# Designing a minibinder for the flagellar secretion chaperone FliS

The target is FliS from Bacillota: MMNAQMANVYKNQQVMTSSPAQLTLLLYNGALRFLSECILATEQGNIEKAHHANQRVQAIVHEFVVTLDMSYEISKNWARLYEYTEHCLIQGNIKRDVQQLQQAKNVLQELREAWVGAMEQTHVARAVGK

The starting binder is: SSSPIEDDYKETLEELREFKEKIKEAKKKSSSSSSSSSSSSSYFDEKIMEMVIMLLMMQGGDPEEVLGPKSKKSSSSKATDRRRKLLKELMDD

This is the structural model for those sequences.
Amino acid sequence: MMNAQMANVYKNQQVMTSSPAQLTLLLYNGALRFLSECILATEQGNIEKAHHANQRVQAIVHEFVVTLDMSYEISKNWARLYEYTEHCLIQGNIKRDVQQLQQAKNVLQELREAWVGAMEQTHVARAVGK
Amino acid sequence: SSSPIEDDYKETLEELREFKEKIKEAKKKSSSSSSSSSSSSSYFDEKIMEMVIMLLMMQGGDPEEVLGPKSKKSSSSKATDRRRKLLKELMDD
């Protein structure tokens, strides 16, 4: 059986070799995983786990906000969705409101789907350009 | 009355959903033999690709992959390094 130290080495290599677009996707996936953990912990009344998972989602969303290049017009739409997501995460954490947390999850899922679709289109465009 | 952020979010989310539908339509055309019934469909594909390029570039996309080889604009490697560090920190715990 592989020990935890060997598994961490493999995950670290995957992160170090991922393209910038793949890193963004990995961050979306992580945020959705932590948010699902947050929702479950909130439903179970486990406030410490819910808060810890929520803070991880907020860290990822904050990274997206501060790194967003606002010189593109589509960035205004993305920024509005990130702001709403942050609002829902904060209110859901304070009020222990699962519906607010689920709204944040829905927005992040929509954003991730758009990102995946864009990545797939780029591969098609480059193949045709040859 | 509802807050301005909630009203603004609904309109913005609907625009995102329309964008995703346009991407799906472009994907269907590329996977099947294209019909020559409308040349305007190739015009729509070019517009969709411009939006896709802007989306990828706005959030740290690779300029060479998105814009082609020898692009003069370079992506921010600082954001990439920061994101790798963030992922490692979050995945360790």

All structures here are computed, so read every effect on binding as a prediction, not a measurement.

## Helix 2 and its neighbors

Problem (round 1). Binder R17, in helix 1, forms a salt bridge with target E110. L55, in helix 2, rests against target I74, W78 and W115. What do R17->F and L55->A do?

Solution. Predicted affinity is lower. F17 still touches E110 but cannot pair with its charge, and A55 hardly reaches the hydrophobic patch. Either loss could be responsible.

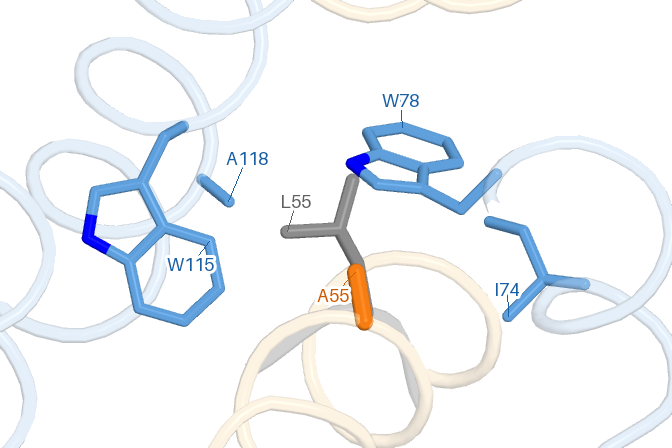
L55->A beside target I74, W78 and W115, with the old side chain gray, the new one orange and target residues blue. The close-ups each come from a single predicted structure, whose polar contacts are dashed; some don't hold up in repeat predictions, and the text doesn't count them.

Problem (round 2). In binder helix 4, R82 and R83 both form salt bridges with target E63. R83 also hydrogen-bonds to target T24 and T67 and touches L27 and F64. How do R82->T and R83->Q fare?

Solution. The pair is predicted to be neutral, and the parent sequence stays. Both residues still touch E63, and Q83 retains L27. The lost polar bonds may be worth little because water competes for the same groups.

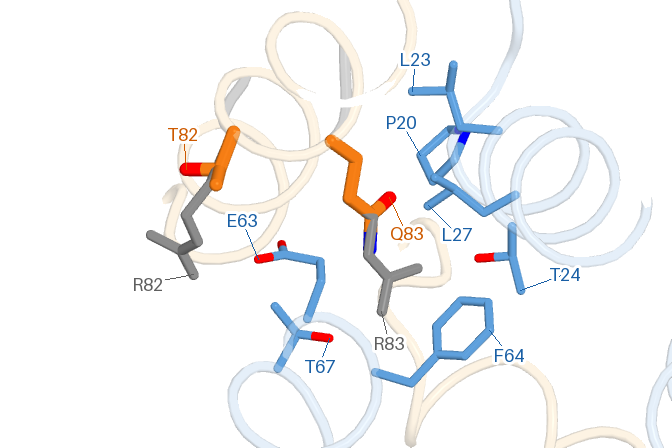
R82->T and R83->Q near target T24, L27, E63 and T67.

Problem (round 3). Binder I23 touches target G117, M58 lies among target L68, Y72, I74, S75 and W78, and E64 has no stable partner. Q59 sits against target W115 and hydrogen-bonds to T24, F64, T67 and Y82. What follows from I23->F, M58->R, Q59->Y and E64->K?

Solution. The variant ranks far worse and cannot be placed reliably on the target. A charge in a largely hydrophobic site at 58, or a bulky ring replacing the hydrogen-bonding amide at 59, could plausibly disrupt docking.

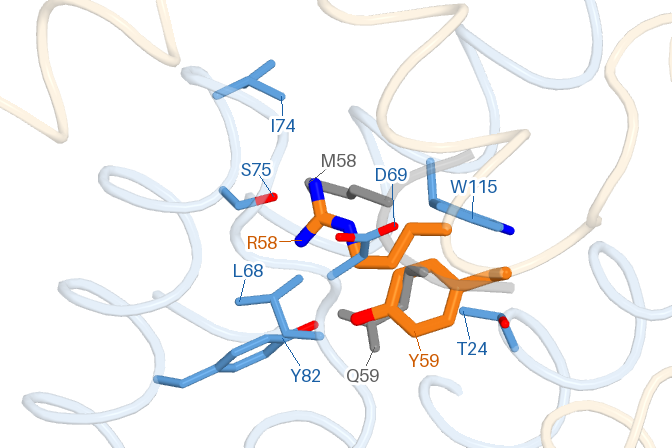
Q59->Y and M58->R, laid onto the parent's pose, near target L68, I74, Y82 and W115.

Problem (round 4). Binder K27, in helix 1, pairs with target E120, while loop residue G61 grazes target P20. Do K27->Q and G61->D matter?

Solution. Computed binding is about unchanged, and neither mutation is kept. Q27 only brushes G117, E120 and Q121, and D61 remains marginal to P20. This salt bridge appears dispensable.

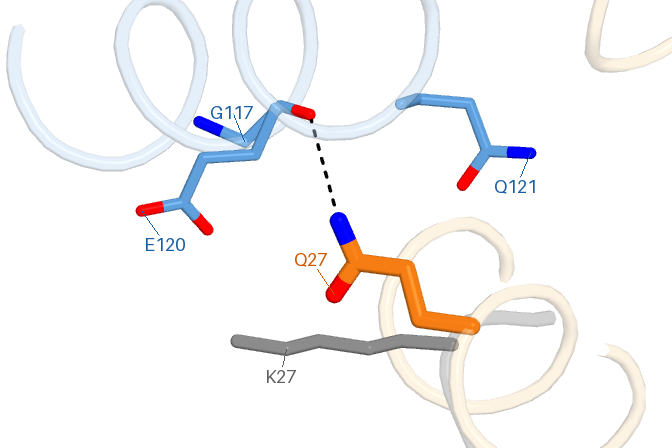
K27->Q near target G117, E120 and Q121.

Problem (round 5). Binder T12, in helix 1, touches target N77 and L81. M58 has its broad contacts from target L68 to W78, plus a backbone hydrogen bond with D69. What comes of T12->A and M58->A?

Solution. The modelled interaction gets stronger, and this variant becomes the parent sequence. A12 touches target R80 and L81 and bonds to N77 through its backbone, while binder E11 gains a salt bridge with R80. A58 retains only the D69 bond and the Y72 contact. Smaller side chains may let the helices settle better, and alanine favors helices, but the credit cannot be divided.

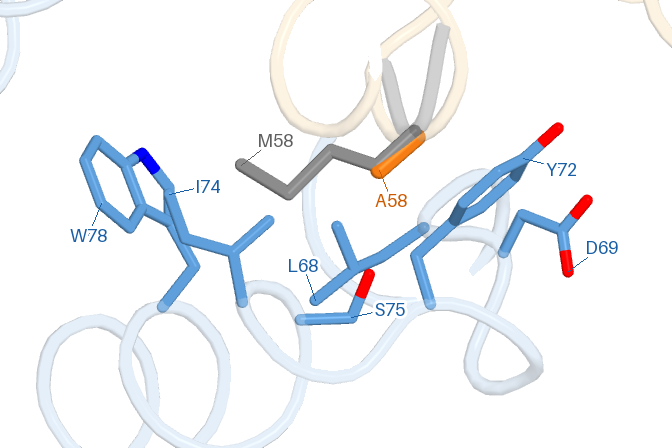
M58->A among target L68, D69, Y72, I74 and W78.

Problem (round 6). Binder A12 and E15 both meet target N77, L55 occupies the I74, W78 and W115 patch, and L86 touches target L27 and E63. How does the binder respond to A12->G, E15->D, L55->W and L86->Y?

Solution. Computed binding goes down. G12 nearly loses contact and Y86 lets go of L27, although D15 hydrogen-bonds to N77 and W55 additionally reaches A114 and A118. Glycine may loosen helix 1. Together with round 1, this hints that leucine is the best-sized option at 55.

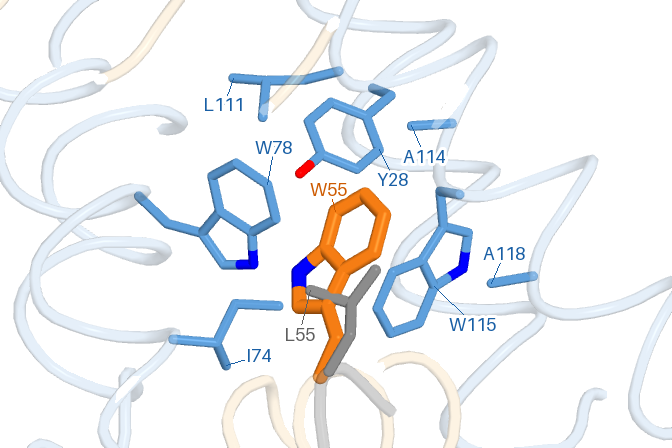
L55->W among target I74, W78, A114, W115 and A118.

## Contacts near target Y84 and Q121

Problem (round 7). Binder I5 touches target Y84, A26 grazes target Q121, E65 hydrogen-bonds to target S19, and R83 bonds with target T24, E63 and T67. What is the effect of I5->V, A26->L, E65->K and R83->A?

Solution. The rank hardly moves, so the parent sequence stands. V5, L26 and K65 make only glancing contacts, and A83 touches just L23. As in round 2, the polar network of R83 seems to contribute little.

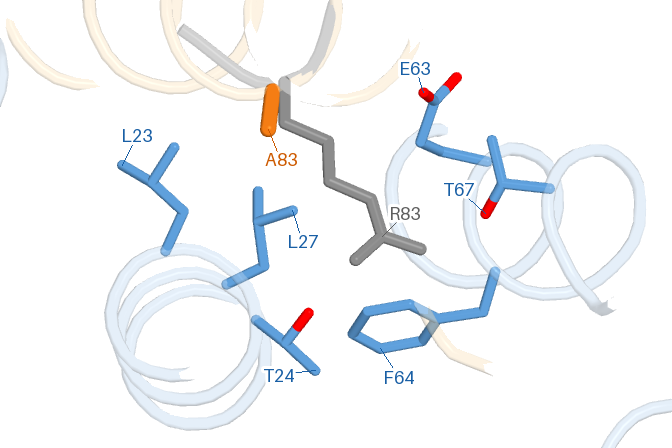
R83->A near target L23, T24, E63 and T67.

Problem (round 8). Binder I5 meets target Y84, V52 meets A118 and Q121, D62 meets P20, and M91 meets K11 and V15. What do I5->E, V52->I, D62->S and M91->L change?

Solution. Predicted affinity is much the same, and none is carried forward. E5 leaves Y84 and L91 leaves V15, while I52 and S62 keep their partners. Position 52 apparently has room for an extra methyl group.

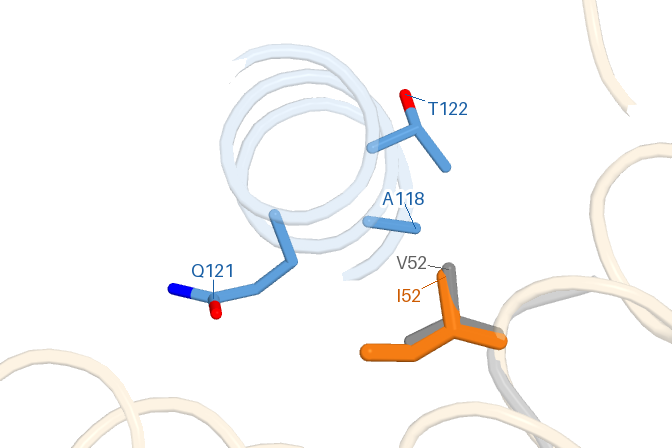
V52->I beside target A118, Q121 and T122.

Problem (round 9). Binder Y9 lies against target L81, Y84 and V107 and hydrogen-bonds to Q103. Binder S30, A79 and D92 have no stable partners. How do Y9->F, S30->R, A79->V and D92->V fare?

Solution. The set is predicted to be beneficial and becomes the parent sequence. F9 keeps the hydrophobic contacts without the hydroxyl. R30 hydrogen-bonds to target Q121 and touches V124, V79 reaches T67, and V92 stays free. Extending the interface may help, though no mutation is tested alone.

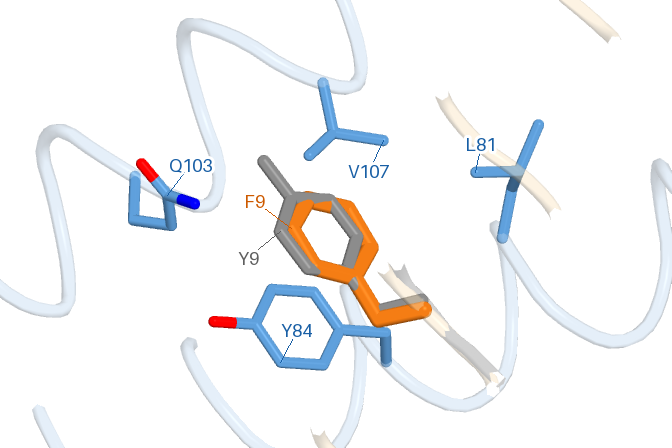
Y9->F among target L81, Y84, Q103 and V107.

## Helix 1 along target W78 and L81

Problem (round 10). Binder A12 sits by target N77, R80 and L81, and L16 nestles among target W78, L81, E110 and L111. F19 touches target I74 and A114, while E65 bonds with target S19, A21 and R126. What happens with A12->E, L16->T, F19->N and E65->L?

Solution. Computed binding falls sharply. E12 gains a salt bridge with R80, but T16 trades its pocket for a hydrogen bond to N77, and N19 and L65 almost disengage. Emptying the hydrophobic pocket at 16 is a likely cost.

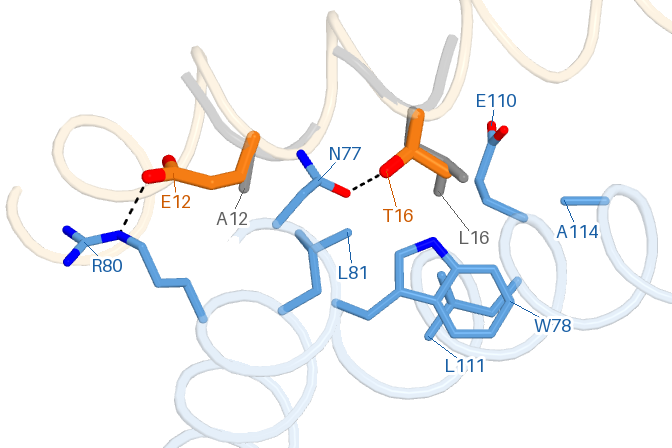
L16->T and A12->E near target N77, W78, R80, L81 and L111.

Problem (round 11). Binder A12 and L16 hold those same sites, E15 touches target N77, and K20 forms salt bridges with target E110 and E113. What do A12->I, E15->K, L16->F and K20->Y bring?

Solution. The modelled interaction gets much weaker. I12 loses the backbone bond to N77, and K15 only skims that residue. F16 spreads to I74 and A114, while Y20 touches E113 and A114 without any charge pairing. Crowding under helix 1 and the lost salt bridges may both contribute.

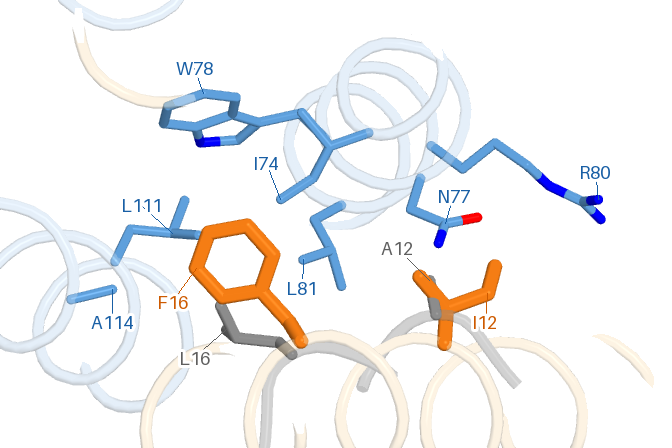
L16->F and A12->I near target I74, N77, W78, L81 and L111.

Problem (round 12). Binder E6 hydrogen-bonds to target Y84, D8 pairs with target R80, and F19 touches target I74 and A114. R84, in helix 4, hydrogen-bonds to the backbone of target V15 and S18. How do E6->K, D8->Y, F19->N and R84->Q rank?

Solution. They rank worse. K6 has no lasting partner, Y8 touches R80 without the salt bridge, and N19 only grazes I74. Q84 stays against V15, M16 and L23 but loses the backbone bonds, probably because it is shorter. Any of these losses could matter.

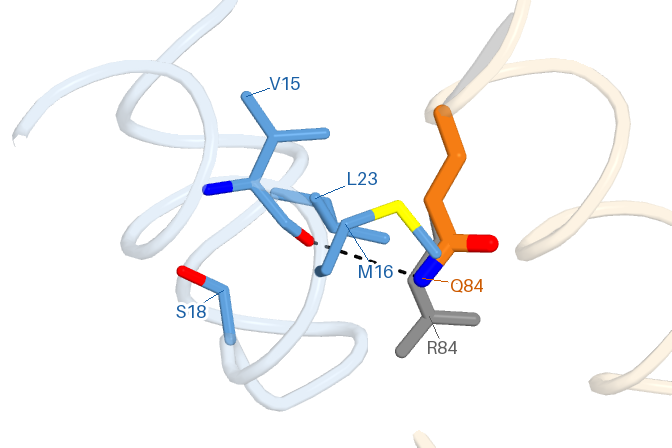
R84->Q near target V15, M16, S18 and L23.

Problem (round 13). Binder F19 contacts target I74 and A114, and V79 contacts target T67. What results from F19->R and V79->L?

Solution. The pair is predicted to be neutral and is not kept. R19 retains I74, and L79 retains T67. A ring therefore seems unnecessary at 19: arginine's long aliphatic stem may supply contact that asparagine cannot.

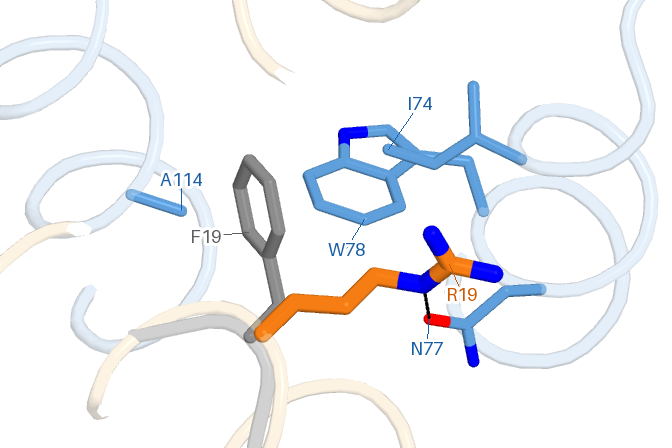
F19->R near target I74, N77, W78 and A114.

## The ends of helices 2 and 4

Problem (round 14). Binder F9 lies against target L81, Y84 and V107, and A58 meets target D69 and Y72. R84 bonds to the backbone of target V15 and S18, while E89 grazes target R56. What do F9->Y, A58->L, R84->Y and E89->R do?

Solution. Predicted affinity is lower. Y9 and R89 leave their contacts unchanged. L58 gains L68 but loses the D69 backbone bond, and Y84 of the binder touches only V15. Lost backbone hydrogen bonds are a plausible cause, echoing round 12 at position 84.

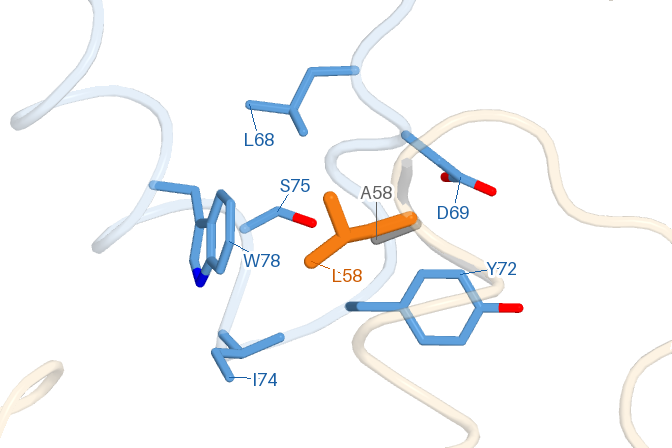
A58->L among target L68, D69, Y72 and W78.

Problem (round 15). Binder K20 pairs with target E110 and E113. Q59 sits among target F64, L68, Y82 and W115, hydrogen-bonding with T24, F64 and Y82. How do K20->W and Q59->R fare?

Solution. They are predicted to be strongly deleterious. The binder shifts position: W20 has no stable contact, R59 touches only Y72, and binder L16 leaves target W78. Each position also changes in an earlier large drop, so both may be anchors, though neither is isolated.

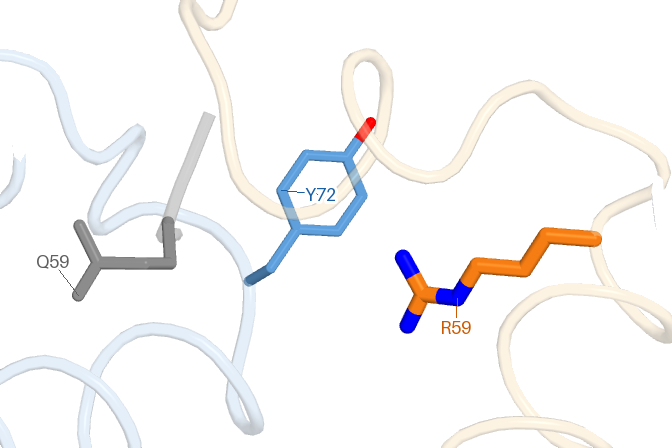
Q59->R near target Y72, with the parent laid onto the variant's pose.

Problem (round 16). Binder D45 has no stable partner, M54 touches target Y72, L87 touches target V15, L26 and L27, and D93 pairs with target R56. What follows from D45->I, M54->A, L87->A and D93->N?

Solution. Computed binding goes up, giving a new parent sequence. I45 remains free, A54 keeps Y72, A87 keeps only V15, and the backbone of N93 bonds to target N8. Binder R83, M91 and V92 gain contacts with target L23, L27 and K11, respectively. A smaller residue at 87 may let helix 4 reseat, but the other mutations could contribute.

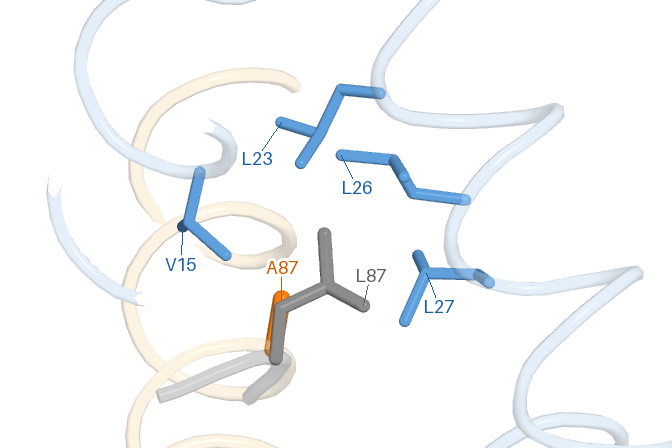
L87->A near target V15, L23, L26 and L27.

Problem (round 17). Binder I5 now touches target H87, D8 pairs with target R80, and M91 touches target L27 and F34. R83 lies by target L23, L27, E63 and F64, bonding to T24 and T67. Do I5->E, D8->S, R83->L and M91->L matter?

Solution. The modelled interaction is about as strong, and the parent sequence stays. E5 disengages, S8 hydrogen-bonds to R80, L83 keeps L27 and F64, and L91 adds L26. Serine seems an adequate partner for R80 here.

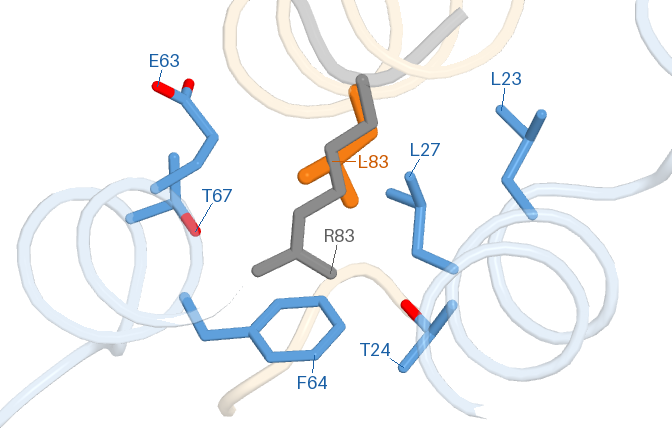
R83->L near target T24, L27, F64 and T67.

Problem (round 18). Binder I5, D8 and R83 start with those same contacts, and P63, in helix 3, has no stable partner. What about I5->E, D8->S, P63->A and R83->Q?

Solution. The rank is again similar, and nothing is kept. E5 and A63 stay free, S8 bonds to R80, and Q83 bonds to T67 while touching L23, L27 and E63. Position 83 appears broadly tolerant.

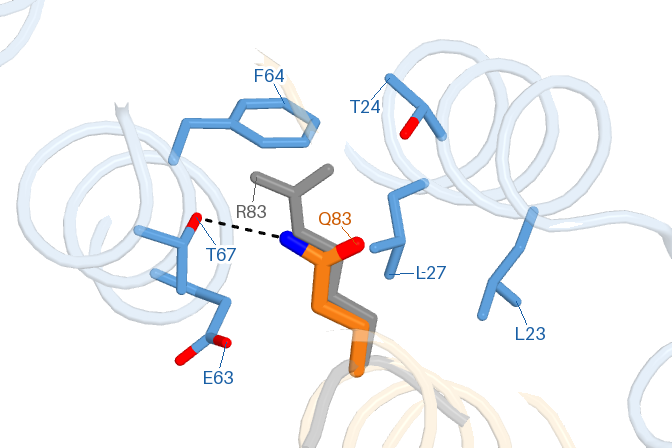
R83->Q near target L23, L27, E63 and T67.

Problem (round 19). Binder E11 pairs with target R80, L13 touches target E110, A58 meets target D69 and Y72, and V79 touches target T67. What is the effect of E11->D, L13->V, A58->G and V79->I?

Solution. Predicted affinity drops. The shorter D11 and V13 lose their partners, G58 gives up the D69 bond and Y72, and I79 keeps T67. Shorter reach in helix 1 and glycine's flexibility at 58 may each be costly.

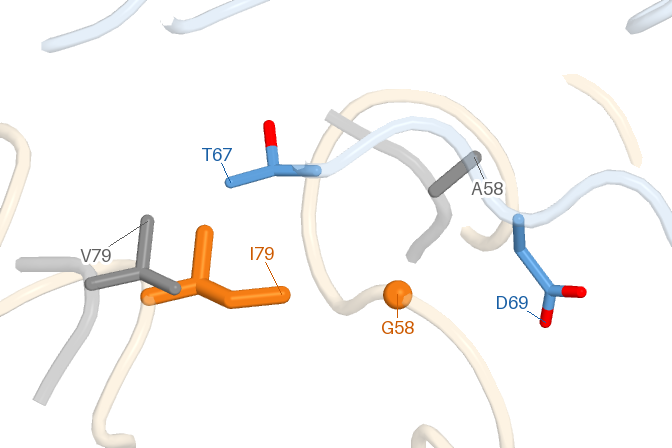
A58->G and V79->I near target T67 and D69, with the parent laid onto the variant's pose.

## What FliS wants from a binder

The best design comes from round 16 and ranks far better than the start, with a confidently predicted interface. It carries Y9->F, T12->A, S30->R, D45->I, M54->A, M58->A, A79->V, L87->A, D92->V and D93->N.

Its sequence is: SSSPIEDDFKEALEELREFKEKIKEAKKKRSSSSSSSSSSSSYFIEKIMEMVIALLMAQGGDPEEVLGPKSKKSSSSKVTDRRRKLAKELMVN

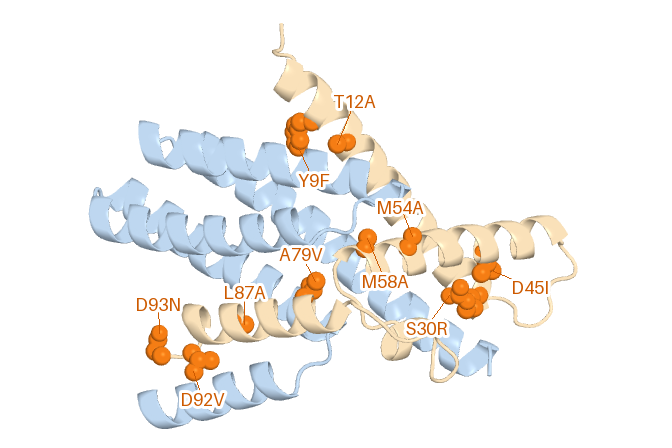
The final complex, with the target pale blue, the binder pale orange and side chains that differ from the start as orange spheres.

The predictions favor the following pattern, inferred from mutations made in groups. Binder L16 and L55 fill hydrophobic sites around target W78, L111 and W115, and F9 covers target L81 and V107. Binder Q59 supplies a neutral amide beside target F64 and Y82, K20 a positive charge for target E110 and E113, and R84 a long hydrogen-bond donor for the target backbone from V15 to S18. Alanine suits binder positions 12 and 58 and fits at 87.

Binder positions 5, 27, 82 and 83 look tolerant. The predictions argue against glycine or bulky residues at 12 and 58, resizing the leucines at 16 and 55, aromatic residues at 20, and tyrosine or arginine at 59.